The target is an ORF6N domain-containing protein from Bacteroidota.

Target sequence: MNKQPAKSMLNSLIFQIKGQNVMLDSDLAKLYETDTKKLKQQVRRNIDRFPEDFMFELSESEKKQLLLQESRLSNLKFSYAPIMAFSEQGVAMLSSVLHSKRAIYANIEIMRAFVSYRAMMIENKELRNEIIRLDKKINNSFKFLLRKIDALTPVLTQPPRKTVGFKRKDQP

Starting binder: SEYKREYLKLNLETIVFNAPKMTPDQILDLLYGIIAKALADTPGVTDEKVYRVAKDARDFILS

This is the structural model for those sequences.
């Protein structure tokens, strides 16, 4: 068998809590090949970048409901450590604060799972139409971003730049 | 590189899809983070240049 059927396995790691699709700190730590304490420490160091709709800690009632649904998490029943839940945008932010090279590769697989999960949860014509309309915006925004990034990495044919005085600006 | 482009595209999709839930500063901070991560090992790319690209991308998304 190949390395893993990553898409189907990672979709099972997405829960709906507080009306959001989330992944849990312990599952994310495993995917990033780090431990949960180190992951949570990085989040706390950067807490101003994680508003409540990016990351929240489960309440006791939310934890209880989760454990009733997911037998694989039964070992958490006796843990007093809070469980951090990360939304799609929270996982995106998490990728930027983790320092390992594996963070990019793991993030790709995780974000594929969120995209796939969102597509499978389409039960509303209005939501489906919104996703189709946003697809054009996403593609156009990506083309725009790549053009801007390519301008930062000049090729040999780029004309020489003139020296300008604002290069002496101090860092804020 | 192919994986950096995919990383950027998937996270940009998340940003565009969730933009109504975020403030413009939150969108900027997220864009800065993912662009800086993707370009971390690219010579000649300063934090200032990454920030300017992130601002332009945010303005494009919100336009």

Every structure and outcome here is a computational prediction, with no experimental confirmation.

## Mutant 1

The binder takes E13→Y, N18→S, K37→S and F60→Y. E13 salt-bridges target R118, N18 meets target Q89, K37 hydrogen-bonds to target L98's backbone, and F60 lies against target N140, S141 and F144. Is binding stronger or weaker?

Prediction: About equal. Y13 trades the salt bridge for packing, S18 hydrogen-bonds to target Q89, S37 makes little contact, and Y60 keeps the ring's partners. Gains and losses may cancel. The starting design remains the current lead.

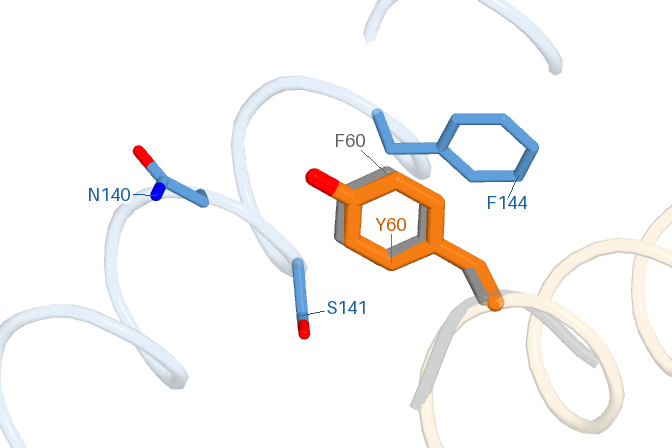
F60→Y beside target N140, S141 and F144, with the old side chain gray, the new one orange and target residues blue. Each close-up shows one of several predicted models, with close polar atoms joined by dashes; the text goes by what most predictions agree on, which may be fewer bonds.

## Mutant 2

Y7→R replaces a ring in the binder's first helix that hydrogen-bonds to target S95 and rests against I104, N107 and I108. What affinity change is expected?

Prediction: A large decrease. R7 keeps only target I104 and I108, and binder N11 and T14 also lose hydrogen bonds. A flexible, charged chain probably cannot replace tyrosine's flat surface and well-placed hydroxyl.

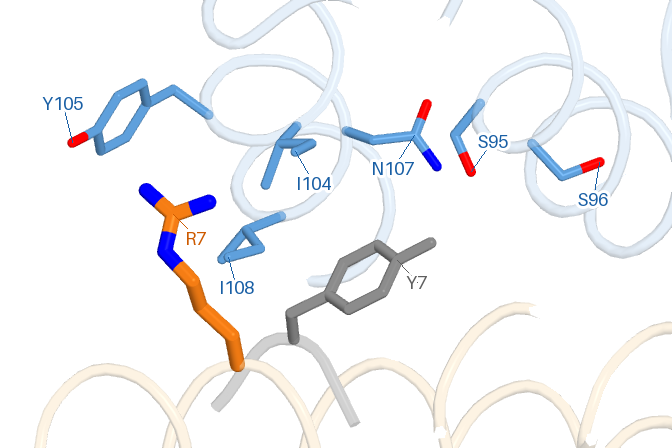
Y7→R among target S95, I104, N107 and I108.

## Mutant 3

Consider R5→L, L12→Y, E13→R and V16→N. R5 grazes the target, L12 meets its S141 and F142, E13 pairs with its R118, and V16 touches its K137 and I138. Better binder, worse or equivalent?

Prediction: A much worse binder, with no reliable docking arrangement. Repulsion between binder R13 and target R118 is one possible cause, but four simultaneous replacements obscure the reason.

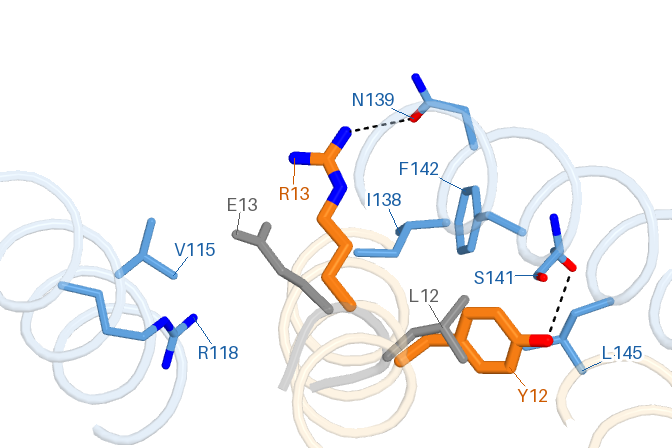
E13→R and L12→Y near target R118, I138, S141 and F142.

## Mutant 4

This mutant combines Y3→F, E6→P, L8→F and L30→A. Y3 covers target I104 and Y105, E6 salt-bridges target R112, L8 makes little contact, and L30 sits against target F54, A92 and M93. How does binding fare?

Prediction: Severely impaired, and the binder's placement is uncertain. Proline may disrupt the first helix, while alanine may leave a hydrophobic patch uncovered.

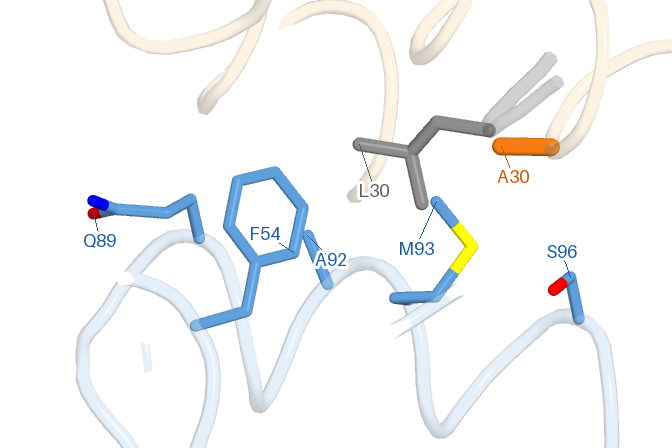
L30→A beside target F54, A92 and M93.

## Mutant 5

N18→Y changes a residue near the end of the first helix that touches only target Q89. Is this an improvement or a regression?

Prediction: An improvement. Y18 keeps target Q89, adds packing against E88 and hydrogen-bonds to it. The longer side chain probably reaches a partner that asparagine misses. This becomes the current lead.

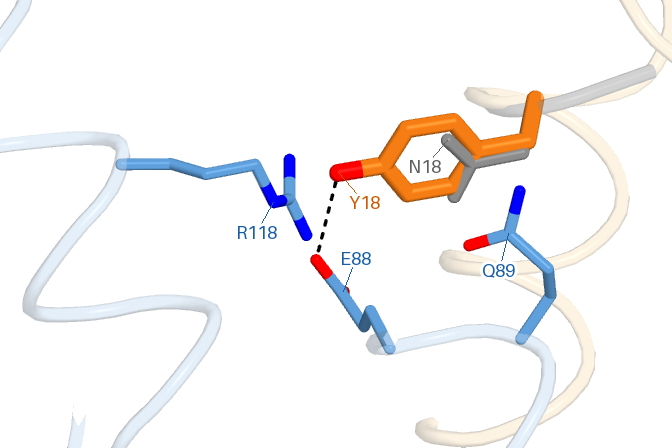
N18→Y beside target E88 and Q89.

## Mutant 6

Take L10→T, G33→E, F60→N and I61→V. L10 contacts target I108 and R112, G33 grazes the surface, F60 covers target N140, S141 and F144, and I61 shares a backbone hydrogen bond with target K137. Gain, loss or no change?

Prediction: A large loss. T10 and E33 find no stable partners. N60 hydrogen-bonds to target S141 and still touches F144, while V61 keeps the backbone bond. Reduced hydrophobic contact may be responsible.

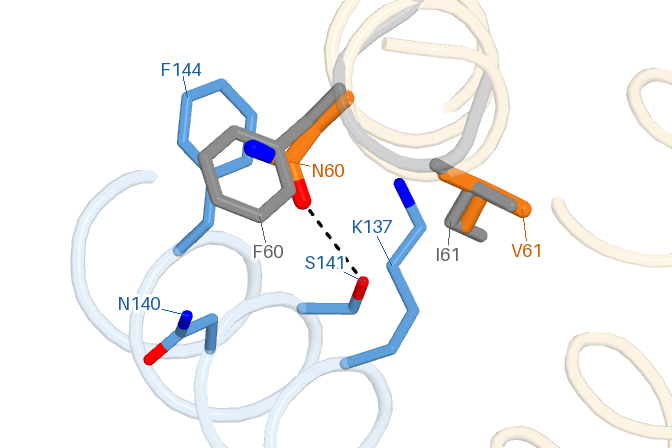
F60→N and I61→V near target K137, S141 and F144, with the old binder overlaid on the new pose.

## Mutant 7

The replacements are Y3→D, R5→Y, K9→R and E13→I. Y3 touches target I104 and Y105, R5 and K9 both meet target F142, and E13 pairs with target R118. Stronger or weaker?

Prediction: Much weaker. The binder shifts, D3 loses contact, Y5 touches only target L146, and R9 keeps F142. Binder positions 6 and 13 both lose their salt bridges, so the damage probably has several sources.

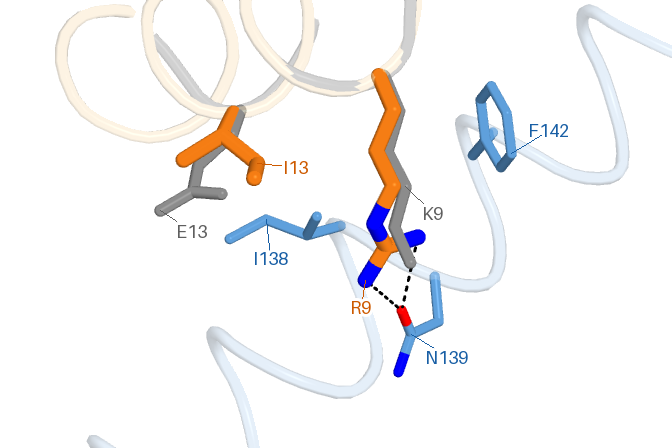
E13→I and K9→R near target I138, N139 and F142, with the old binder overlaid on the new pose.

## Mutant 8

Here we have Y3→P, E6→R, K9→Y and D29→M. Y3 lies on target I104 and Y105, K9 meets target F142, and E6 and D29 salt-bridge target R112 and R49, respectively. What happens to affinity?

Prediction: A large decrease. Y9 adds target I138 and a hydrogen bond to N139, but P3 loses target I104 and both salt bridges disappear. R6 also puts positive charge beside target R112. These costs plausibly outweigh the added contacts.

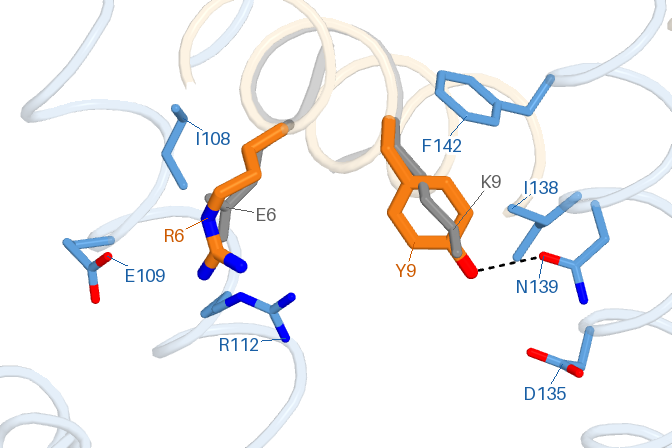
K9→Y and E6→R near target R112, I138, N139 and F142.

## Mutant 9

Evaluate E6→K, L10→F, N11→Y and L30→E. E6 and L10 contact target I108 and R112, N11 hydrogen-bonds to target N107, and L30 covers target F54, A92 and M93. Better, worse or equivalent?

Prediction: Far worse, with no dependable model of the complex. K6 may repel target R112, and E30 would bring charge into a nonpolar patch.

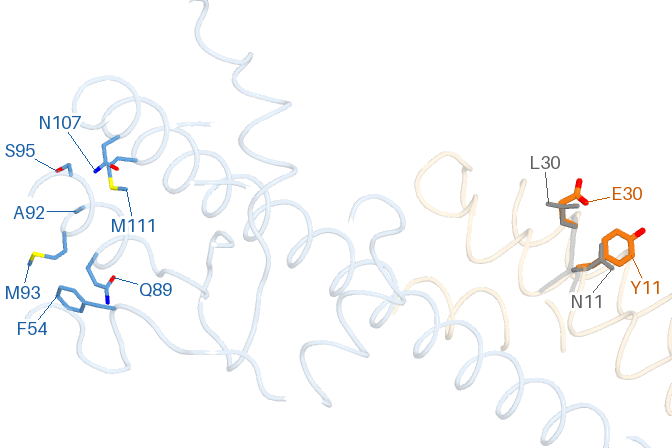
L30→E and N11→Y near target F54, A92, M93 and N107.

## Mutant 10

Y3→E, on its own, replaces the ring lying against target I104 and Y105. How would you characterise the effect on binding?

Prediction: Severely impaired. E3 hydrogen-bonds to target Y105 but loses I104, and binder Y7 and L10 also shed contacts. A polar bond apparently cannot compensate for the ring's broad hydrophobic surface.

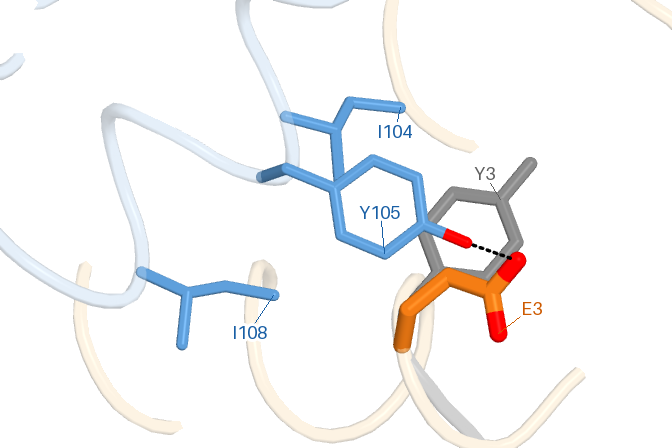
Y3→E beside target I104, Y105 and I108.

## Mutant 11

Consider R5→K, L30→F, K37→V and A57→M. R5 meets target F142 and L146, L30 covers target F54, A92 and M93, K37 bonds to target L98's backbone, and A57 grazes target F144 and L145. Improvement or regression?

Prediction: A regression. M57 packs more closely, but K5 loses most of its contact, F30 exchanges target F54 for Q89, and V37 lacks the hydrogen bond. The extra packing seems not to repay these losses.

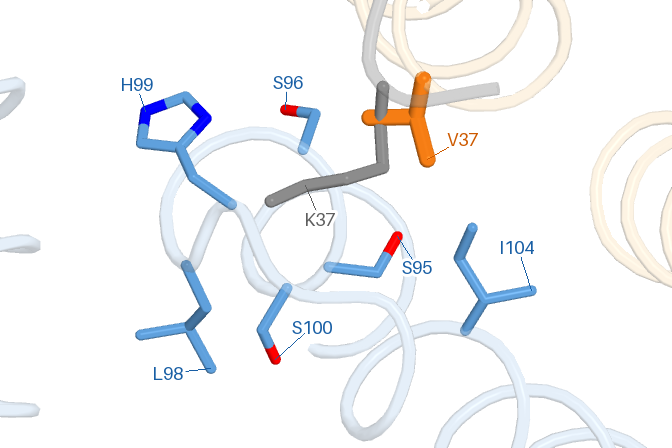
K37→V near target S96, L98 and I104.

## Mutant 12

The binder takes K9→R, L10→V, T14→S and K37→A. K9 touches target F142, L10 meets target I108 and R112, T14 hydrogen-bonds to target E88, and K37 to target L98's backbone. Gain, loss or no change?

Prediction: A gain. R9 hydrogen-bonds to target N139, V10 meets target I108 and M111, S14 keeps its bond, and A37 touches target S96. Smaller side chains may let the helix settle better, though no replacement earns individual credit. All four enter the current lead.

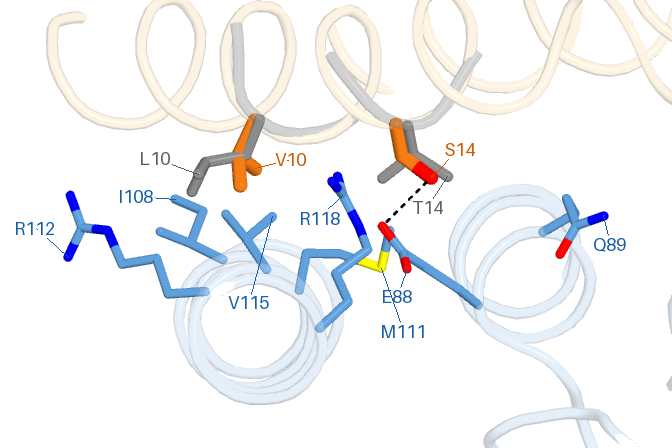
T14→S and L10→V near target E88, I108 and M111.

## Mutant 13

Take S1→L, Y3→F, R5→I and Y7→H. S1 makes little contact, Y3 and Y7 flank target I104, and R5 now touches target L146 and hydrogen-bonds to T157's backbone. Is binding stronger or weaker?

Prediction: Much weaker. I5 loses that bond, yet L1 reaches target L156, F3 and H7 keep their partners, and H7 adds a hydrogen bond to target N107. The contacts do not explain so large a drop.

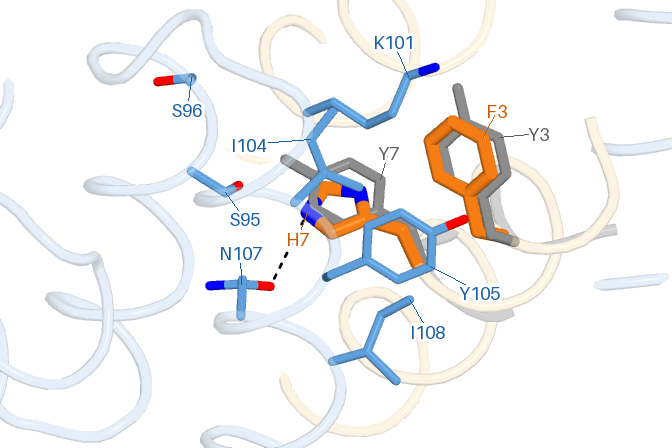
Y7→H and Y3→F near target S95, I104, Y105 and N107.

## Mutant 14

F60→L replaces the third-helix ring resting on target N140, S141 and F144. What affinity change is expected?

Prediction: None to speak of. L60 loses target N140 but keeps S141 and F144, suggesting that hydrophobic bulk can serve here without a ring. The current lead keeps F60.

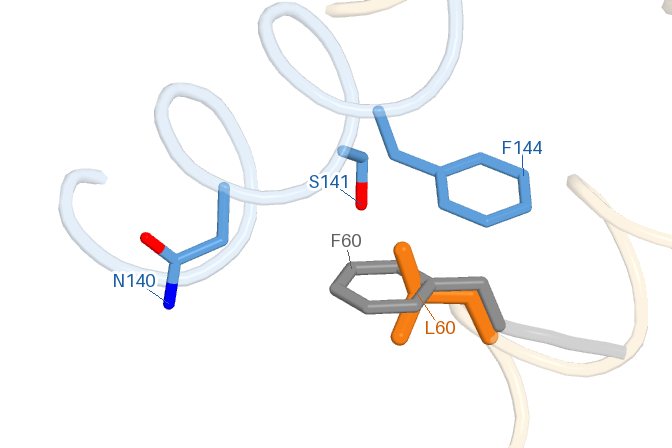
F60→L beside target N140, S141 and F144.

## Mutant 15

Evaluate N11→Y, L12→V, D29→F and F60→R. N11 hydrogen-bonds to target N107, L12 and F60 flank target S141, and D29 now only skims the surface. Better, worse or equivalent?

Prediction: Far worse. V12 and F29 change little, but Y11 trades its hydrogen bond for packing, and R60 brings positive charge near target R147. The lost bond and the repulsion may both contribute.

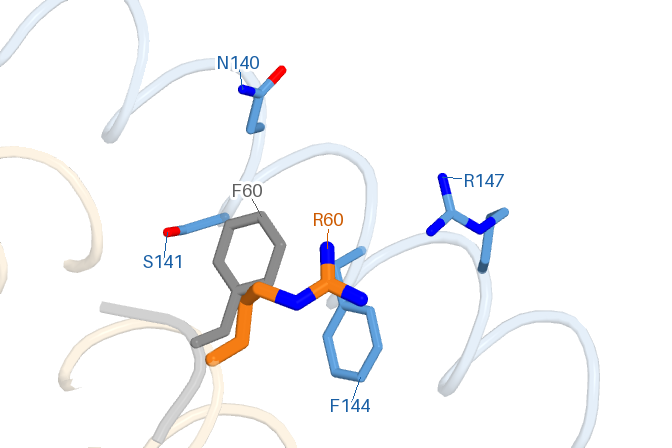
F60→R near target S141, F144 and R147.

## Mutant 16

This mutant combines S1→A, E6→H, E13→A and A57→Q. S1 and A57 make little contact, E6 salt-bridges target R112, and E13 now rests against target V115 and I138. How does binding fare?

Prediction: Severely impaired, with no trustworthy bound arrangement. Removing both glutamates may cost packing as well as attraction to the nearby target arginines.

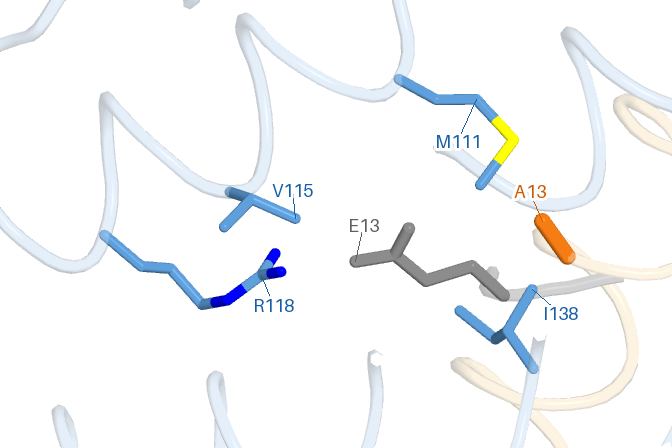
E13→A near target V115, R118 and I138.

## Mutant 17

Consider R9→Y, Q26→E, K49→Q and R58→M. R9 meets target N139 and F142, Q26 touches target P51 and F54, K49 touches target L152, and R58 has no stable partner. Improvement or regression?

Prediction: An improvement. Y9 keeps both partners and adds target I138. E26 and Q49 retain their packing, although E26 nears the negative target D53, and M58 stays unengaged. The added ring or the binder's reduced positive charge could help. All four join the current lead.

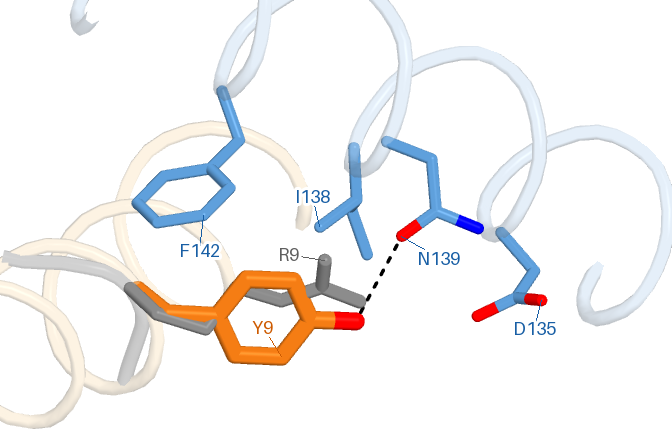
R9→Y beside target I138, N139 and F142.

## Mutant 18

The replacements are L8→W, E13→M, V16→I and F60→I. L8 touches target L145, E13 and V16 share target I138, and F60 covers target N140, S141 and F144. Gain, loss or no change?

Prediction: A large loss, leaving the binder's position unresolved. Bulky tryptophan may crowd the interface, or the lost charge may matter. Hydrophobicity alone seems insufficient.

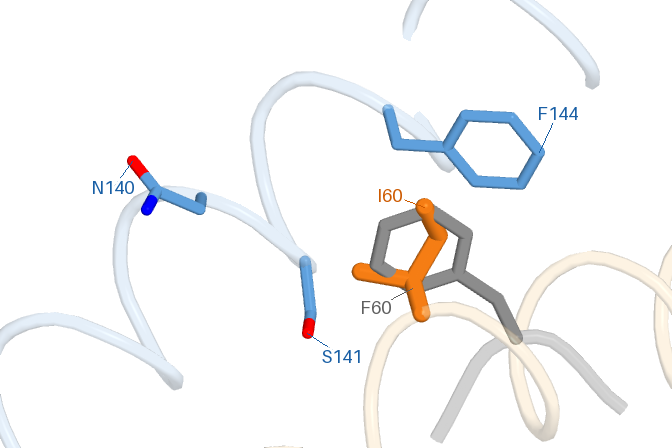
F60→I beside target N140, S141 and F144.

## Mutant 19

T42→V changes a binder loop residue that just brushes target T153. Stronger or weaker?

Prediction: About equal. V42 makes no lasting contact, so this position probably contributes little. The current lead keeps T42.

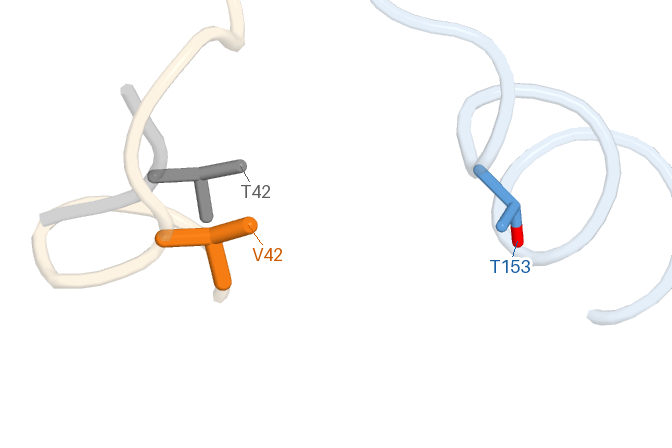
T42→V near target T153.

## What the predictions favor

Mutant 17 is the best design overall, predicted to bind far better than the start. It carries K9→Y, L10→V, T14→S, N18→Y, Q26→E, K37→A, K49→Q and R58→M.

Final binder: SEYKREYLYVNLESIVFYAPKMTPDEILDLLYGIIAAALADTPGVTDEQVYRVAKDAMDFILS

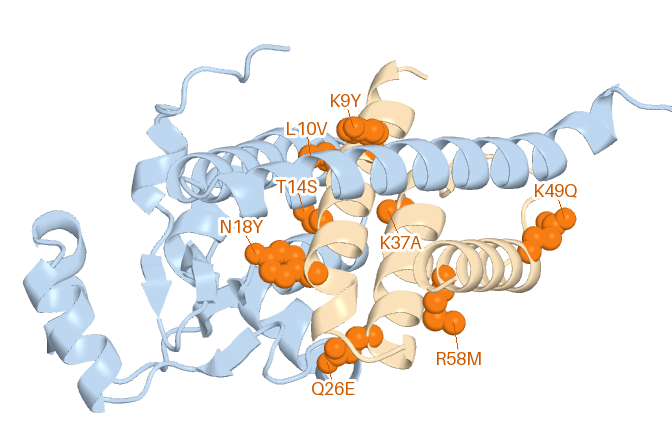
The final complex, with the target pale blue, the binder pale orange and side chains that differ from the start as orange spheres.

The clearest preferences lie in the binder's first helix, where single replacements support three tyrosines: Y3 against target I104 and Y105, Y7 against target S95 and I108, and Y18 reaching target E88. Evidence from combined replacements is less certain, but favors an acid at 6 facing target R112, a ring at 9 against target I138 and F142, and hydrogen bonding from 11 and 14 to target N107 and E88.

Beyond that helix, the predictions favor leucine at binder position 30 against target F54, A92 and M93, and a sizeable hydrophobe such as phenylalanine or leucine at 60 against target F144. Binder D56 also salt-bridges target K148, though it goes untested. The predictions disfavor replacing the rings at binder positions 3 and 7 with charged residues and, more tentatively, putting proline in the first helix or positive charges beside target R112, R118 and R147.